User: The target is a DUF1905 domain-containing protein from Rhizobiaceae: MSATGQVIRFEAEVIRFDGAGGWHAVFLPDDAASEARFFGRPNALGSIAVIVDVNTSSARTSLFPDKQRQSFLLPLNARLRKDAEITAGDRIAVVLTLID

The starting nanobody, numbered sequentially along its chain, is: QVQLQESGGGLVQAGGSLRLSCAASGHTDDIYAMGWFRQAPGKEREFVGAIRLYGDITSYADSVKDRFTISRDNAKNTVYLEMNNLKPEDTAVYYCAANEDFASSGRSPSDYDYWGQGTQVTVSS

Where is the site?

Reply: It spans target strands carrying W23, S62 and F64, and loops carrying L45 and N77. The starting nanobody has no reliable pose. All structures and binding effects here are computed predictions, not laboratory measurements.

User: Would a variant with Y54A in CDR2 and F102N and S104D in CDR3 bind better or worse than the start?

Reply: Worse, by prediction. Neither design settles on the target, so contacts cannot explain it.

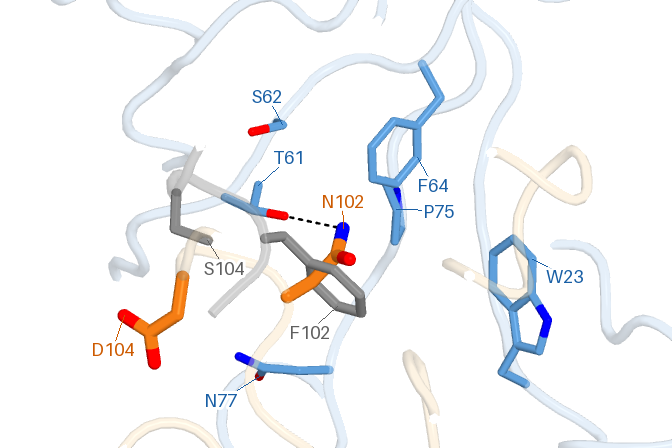
F102N and S104D near target S62 and F64, with old side chains gray, new ones orange and target residues blue. The close-ups each come from a single predicted structure, whose polar contacts are dashed; the text counts only contacts that most of the models share.

User: I only have budget for variants that improve binding. Does F102H qualify?

Reply: It qualifies; predicted binding goes up, making this the running best. A pose emerges, with H102 grazing target R60 and S62. Histidine may suit that polar patch better than phenylalanine.

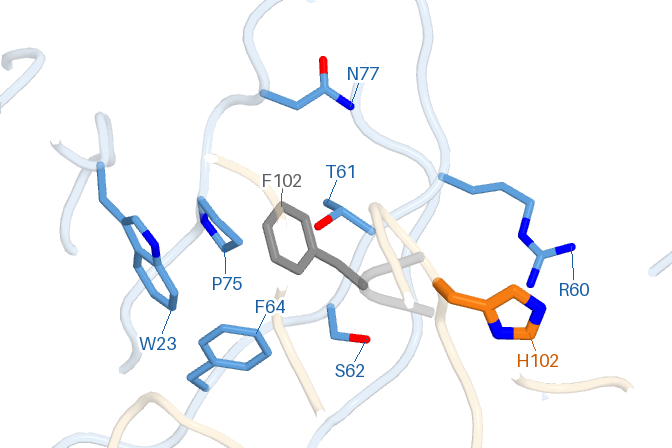
F102H near target R60 and S62.

User: Is binding better after R52I in CDR2, or not?

Reply: No, it is predicted to be far worse. R52 packs against target L45 and F64 and hydrogen-bonds to the L45 backbone. Isoleucine cannot make that bond, and in this background the pose becomes uncertain.

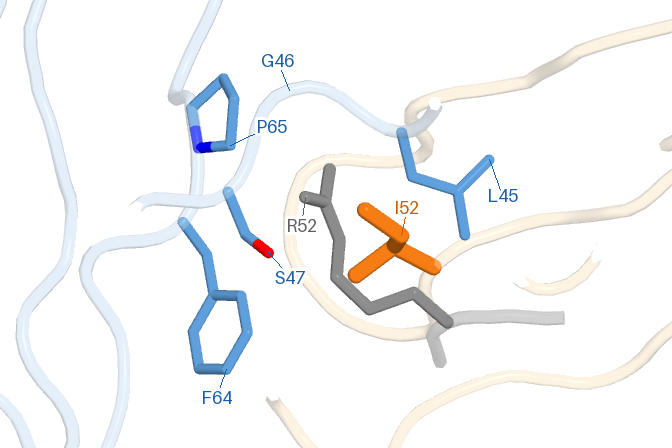
R52I near target L45 and F64.

User: Would H102N with S105P bind better or worse than the running best?

Reply: Better in the model, so both are kept. Both positions still touch only lightly, but binder L53 gains packing on target W23, and binder S104 a hydrogen bond to target N43. Proline may stiffen CDR3, though neither swap is isolated.

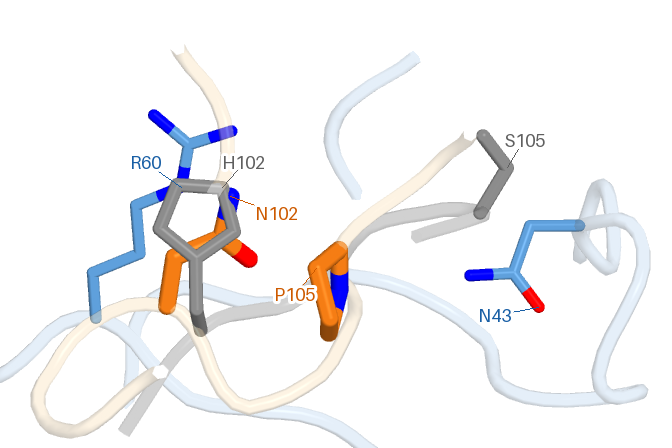
S105P and H102N near target N43 and R60, with the old binder laid onto the new pose.

User: Do A33I in CDR1, I57S in CDR2 and N102Y earn a place in my budget?

Reply: They don't; predicted binding goes down. I33 reaches target L45, and position 57 trades packing there for a bond to its backbone. Y102 merely brushes target S62, and binder S104 loses its bond to target N43. The blame cannot be assigned.

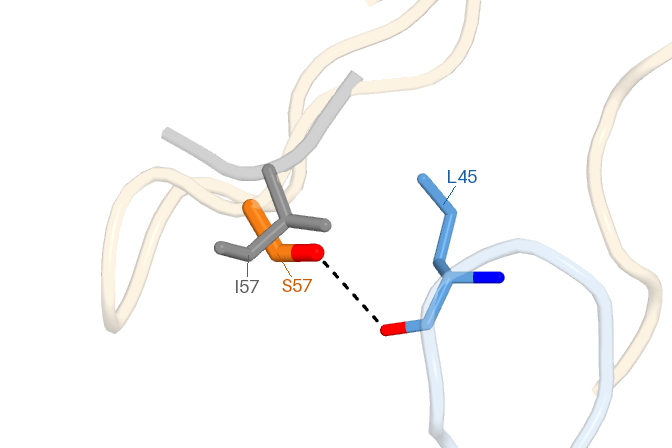
I57S beside target L45.

User: Is binding better after A33I, R52I and E100G in CDR3?

Reply: Better, yes, as modelled, and this becomes the running best. I33 gains packing on target F64, while I52 keeps L45 and F64 without arginine's hydrogen bond. Position 100 has no steady contact either way. Since R52I loses alone, it seems to need its companions, perhaps for hydrophobic support or loop flexibility.

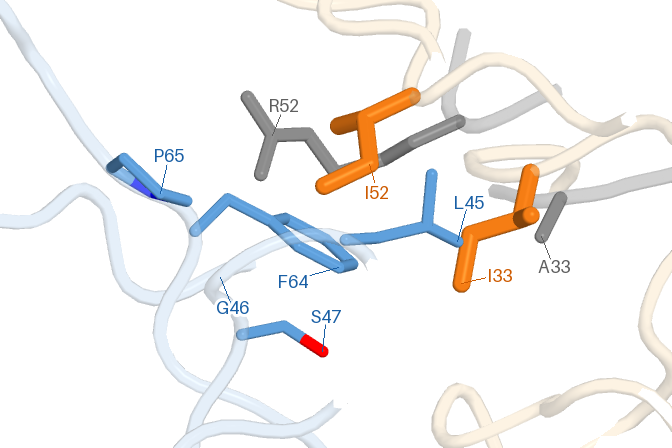
R52I and A33I near target L45 and F64.

User: Would S59Y in CDR2 with D101H in CDR3 bind better or worse?

Reply: Far worse, the model says. H101 gains a backbone bond to target N77, but Y59 loses serine's contact with target A44. Binder Y32 leaves target F64 and binder I52 leaves target L45, so the added bulk may disturb the hydrophobic center.

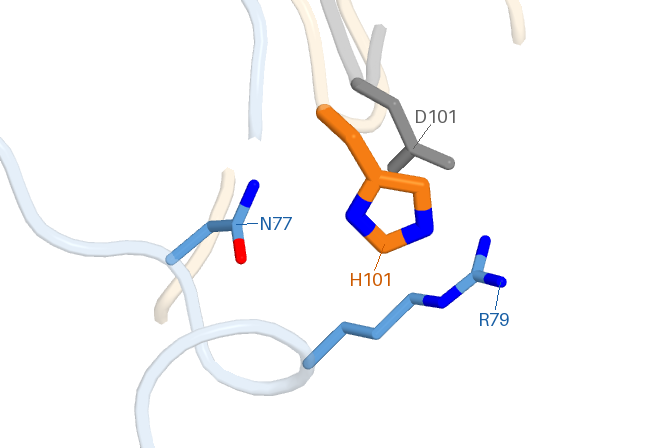
D101H near target N77 and R79.

User: Do L53F, Y54T and D101N qualify for the budget?

Reply: They don't; predicted binding drops sharply. F53 keeps leucine's contact with target W23, and N101 only skims target N77. Y54 packs among target F17, W23, F27, D66 and L73 and hydrogen-bonds to D66, whereas threonine reaches just W23 and L73. That emptier pocket is the likeliest cause.

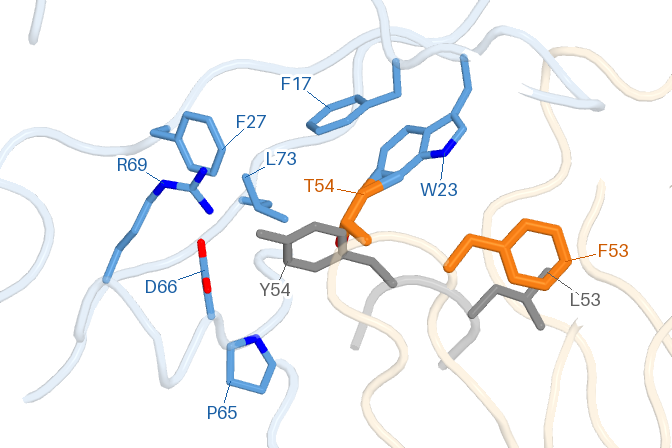
Y54T and L53F near target F17, W23, F27 and D66.

User: Is binding better after I57S alone?

Reply: Not better; the prediction is about unchanged, so I57 stays. Packing on target P65 fades to a light touch on L45 and P65, suggesting it contributes little.

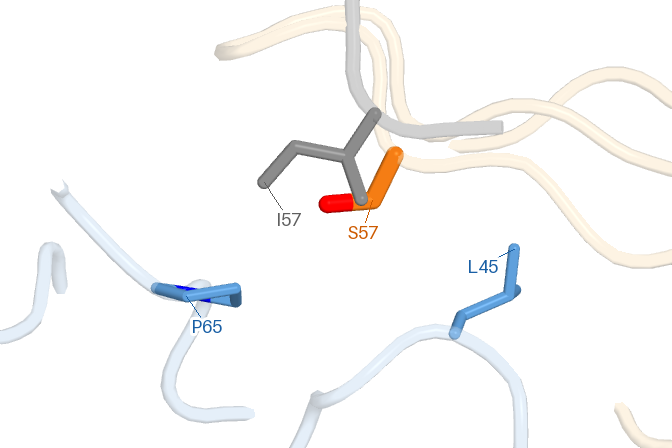
I57S near target L45 and P65.

User: Would D29E with D30Y, both in CDR1, bind better or worse?

Reply: Far worse, by prediction. E29 retains the contact with target G21. D30 rests on target N77 and A78 and bonds to the A78 backbone, while tyrosine holds nothing steadily. A short carboxylate probably suits that exposed backbone.

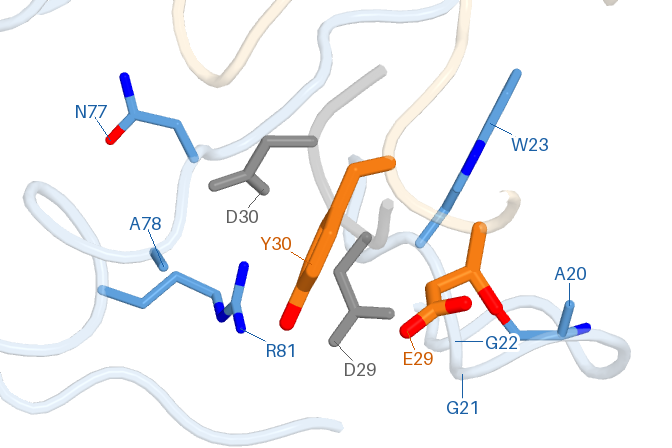
D29E and D30Y near target G21, N77 and A78.

User: Can my budget include D30L, Y54F and N102H?

Reply: No; modelled binding falls steeply. L30 loses the bond to target A78, and H102 leaves target R60. F54 still packs on target F17, W23 and L73, but loses F27 and has no hydroxyl for D66. Any of these losses could matter.

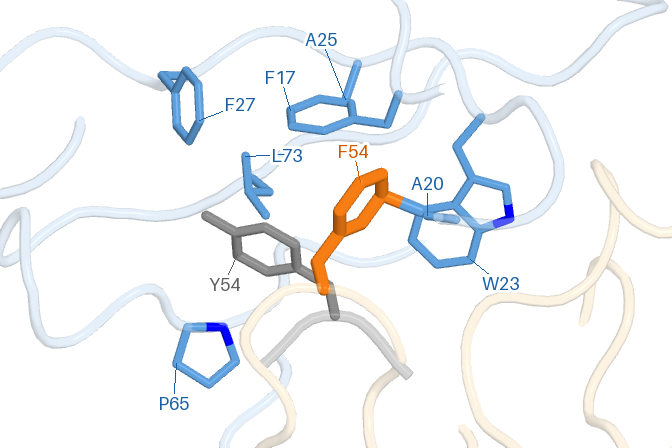
Y54F near target F17, W23 and L73.

User: Is binding better after I57T?

Reply: Not better; it is predicted to be about level, and the running best stands. Threonine packs on target L45 instead of P65, again suggesting a tolerant position.

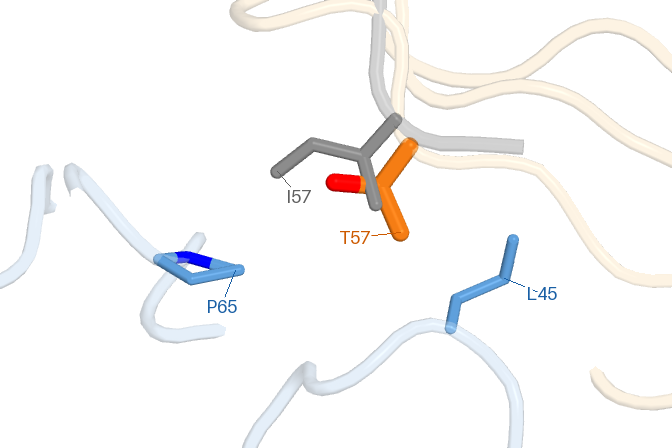
I57T near target L45 and P65.

User: Would D30M with P105N bind better or worse?

Reply: Far worse in the model, with no dependable pose left. Methionine cannot reproduce aspartate's bond to target A78. P105 only grazes target N43, but replacing it could loosen CDR3.

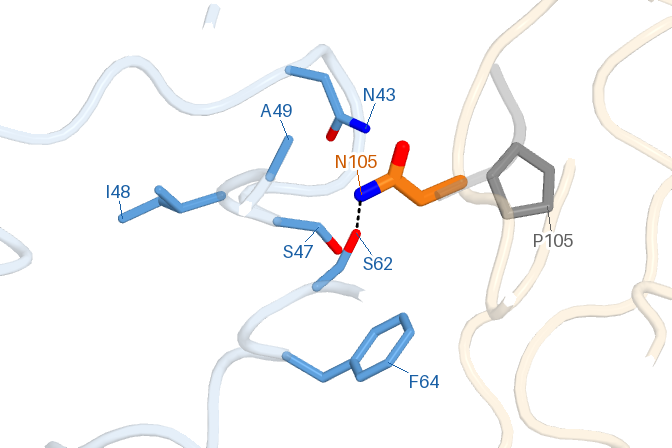
P105N near target N43 and S47.

User: Do D56G in CDR2 and R107L in CDR3 make the budget?

Reply: They do; predicted binding rises, giving a new running best. Position 56 has no steady contact before or after. R107 barely reaches target A44, whereas leucine packs on N43 and L45, plausibly covering more of that loop. Binder A103 also pairs backbones with target S62 and packs on F64.

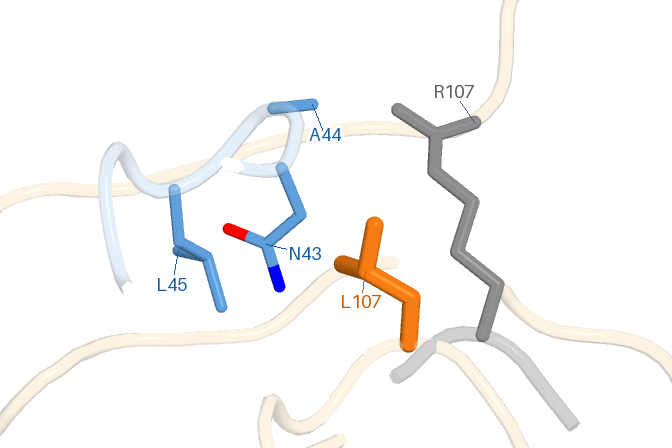
R107L near target N43, A44 and L45.

User: Is binding better after Y54D and S59D?

Reply: No, it is predicted to be much worse. D59 keeps serine's contacts with target A44 and L45. D54 retains only target W23, losing tyrosine's other packing and its bonds to D66 and R69. A small acid probably fits badly among aromatic rings and beside another acid.

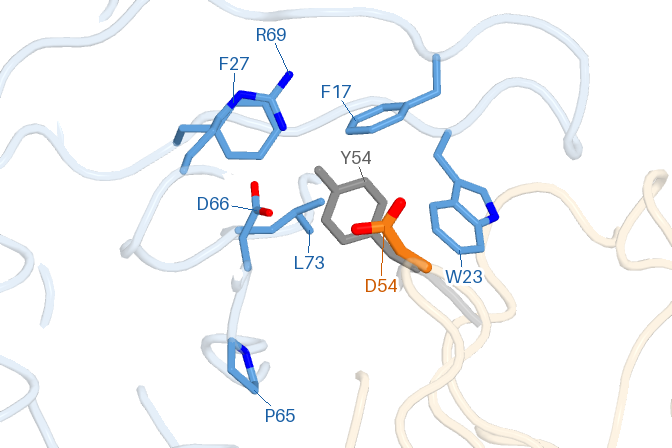
Y54D near target W23, D66 and R69.

User: Would P105S with L107R bind better or worse?

Reply: Neither; the prediction is about the same, and the running best stays. R107 gives up leucine's packing, and position 105 loses its backbone bond to target S47, but serine adds a side-chain bond to target N43. That may compensate, and neither proline nor leucine looks essential.

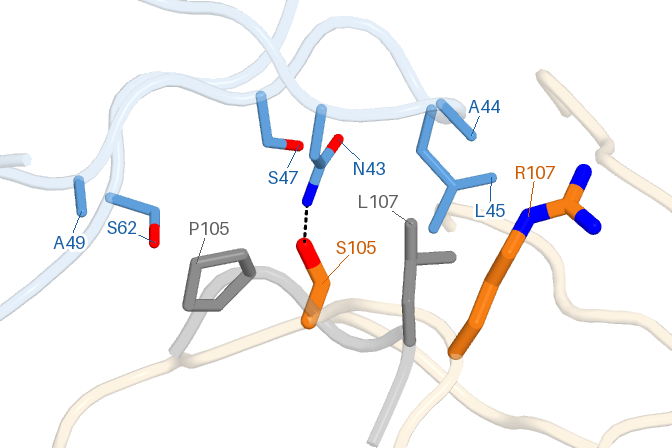
P105S and L107R near target N43, L45 and S47.

User: Do I57D and G106D in CDR3 qualify for the budget?

Reply: They don't; computed binding goes down. D57 forms a salt bridge with target K67 but stops packing on L45 and P65. D106 bonds to the target A44 backbone, while binder I52 leaves target L45. The new polar contacts apparently don't repay the disruption.

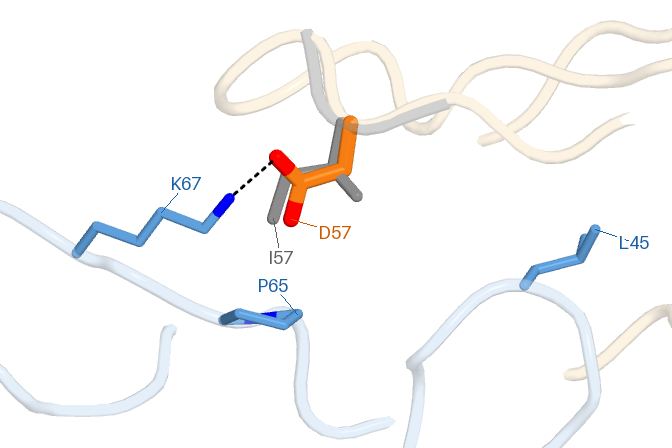
I57D near target L45, P65 and K67.

User: Is binding better after I52L and A103G in CDR3?

Reply: No, the prediction is far worse. L52 keeps target L45 and F64 and adds P65. G103 loses alanine's packing on target T61 and F64 and its backbone bonds to S62. Glycine's flexibility is the likelier culprit, though it isn't tested alone.

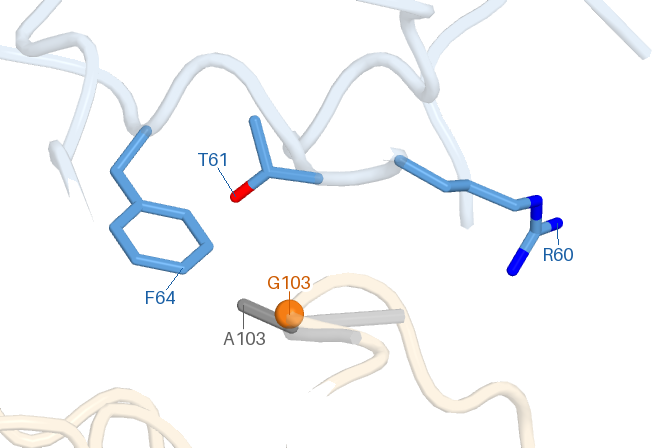
A103G near target R60, T61 and F64.

User: Which design is best overall?

Reply: The one carrying A33I, R52I, D56G, E100G, F102N, S105P and R107L. It has a confident modelled interface and is predicted to bind far better than the start: QVQLQESGGGLVQAGGSLRLSCAASGHTDDIYIMGWFRQAPGKEREFVGAIILYGGITSYADSVKDRFTISRDNAKNTVYLEMNNLKPEDTAVYYCAANGDNASPGLSPSDYDYWGQGTQVTVSS

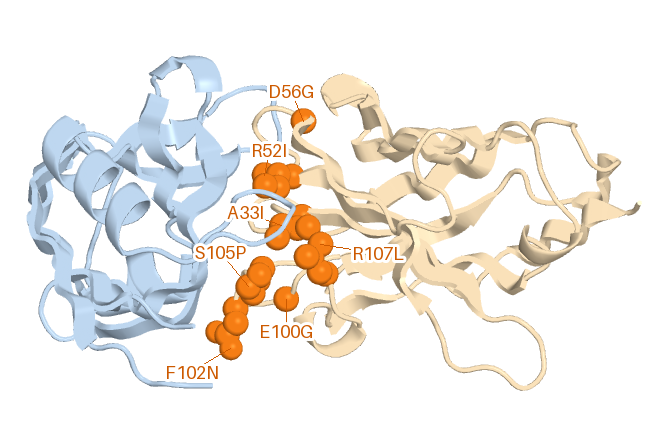
The final complex, with the target pale blue, the binder pale orange and side chains that differ from the start as orange spheres.

User: What does this target want from a binder?

Reply: The predictions favor hydrophobic cover over target W23, L45 and F64, supplied by binder Y32, I33, I52 and L53. Around that, they favor tyrosine at binder 54 to fill the aromatic pocket and bond to target D66 and R69, aspartate at 30 for the target A78 backbone, and alanine at 103, where CDR3 pairs with target S62. Binder 57 tolerates serine or threonine, and 105 and 107 accept proline with leucine or serine with arginine.

They disfavor replacing binder D30, Y54 or A103, putting bulk or charge at 59, and trading packing near target L45 for acidic contacts, though each judgment rests on combined swaps. Isoleucine at 52 is favored only in company, so avoid introducing it without I33 and G100.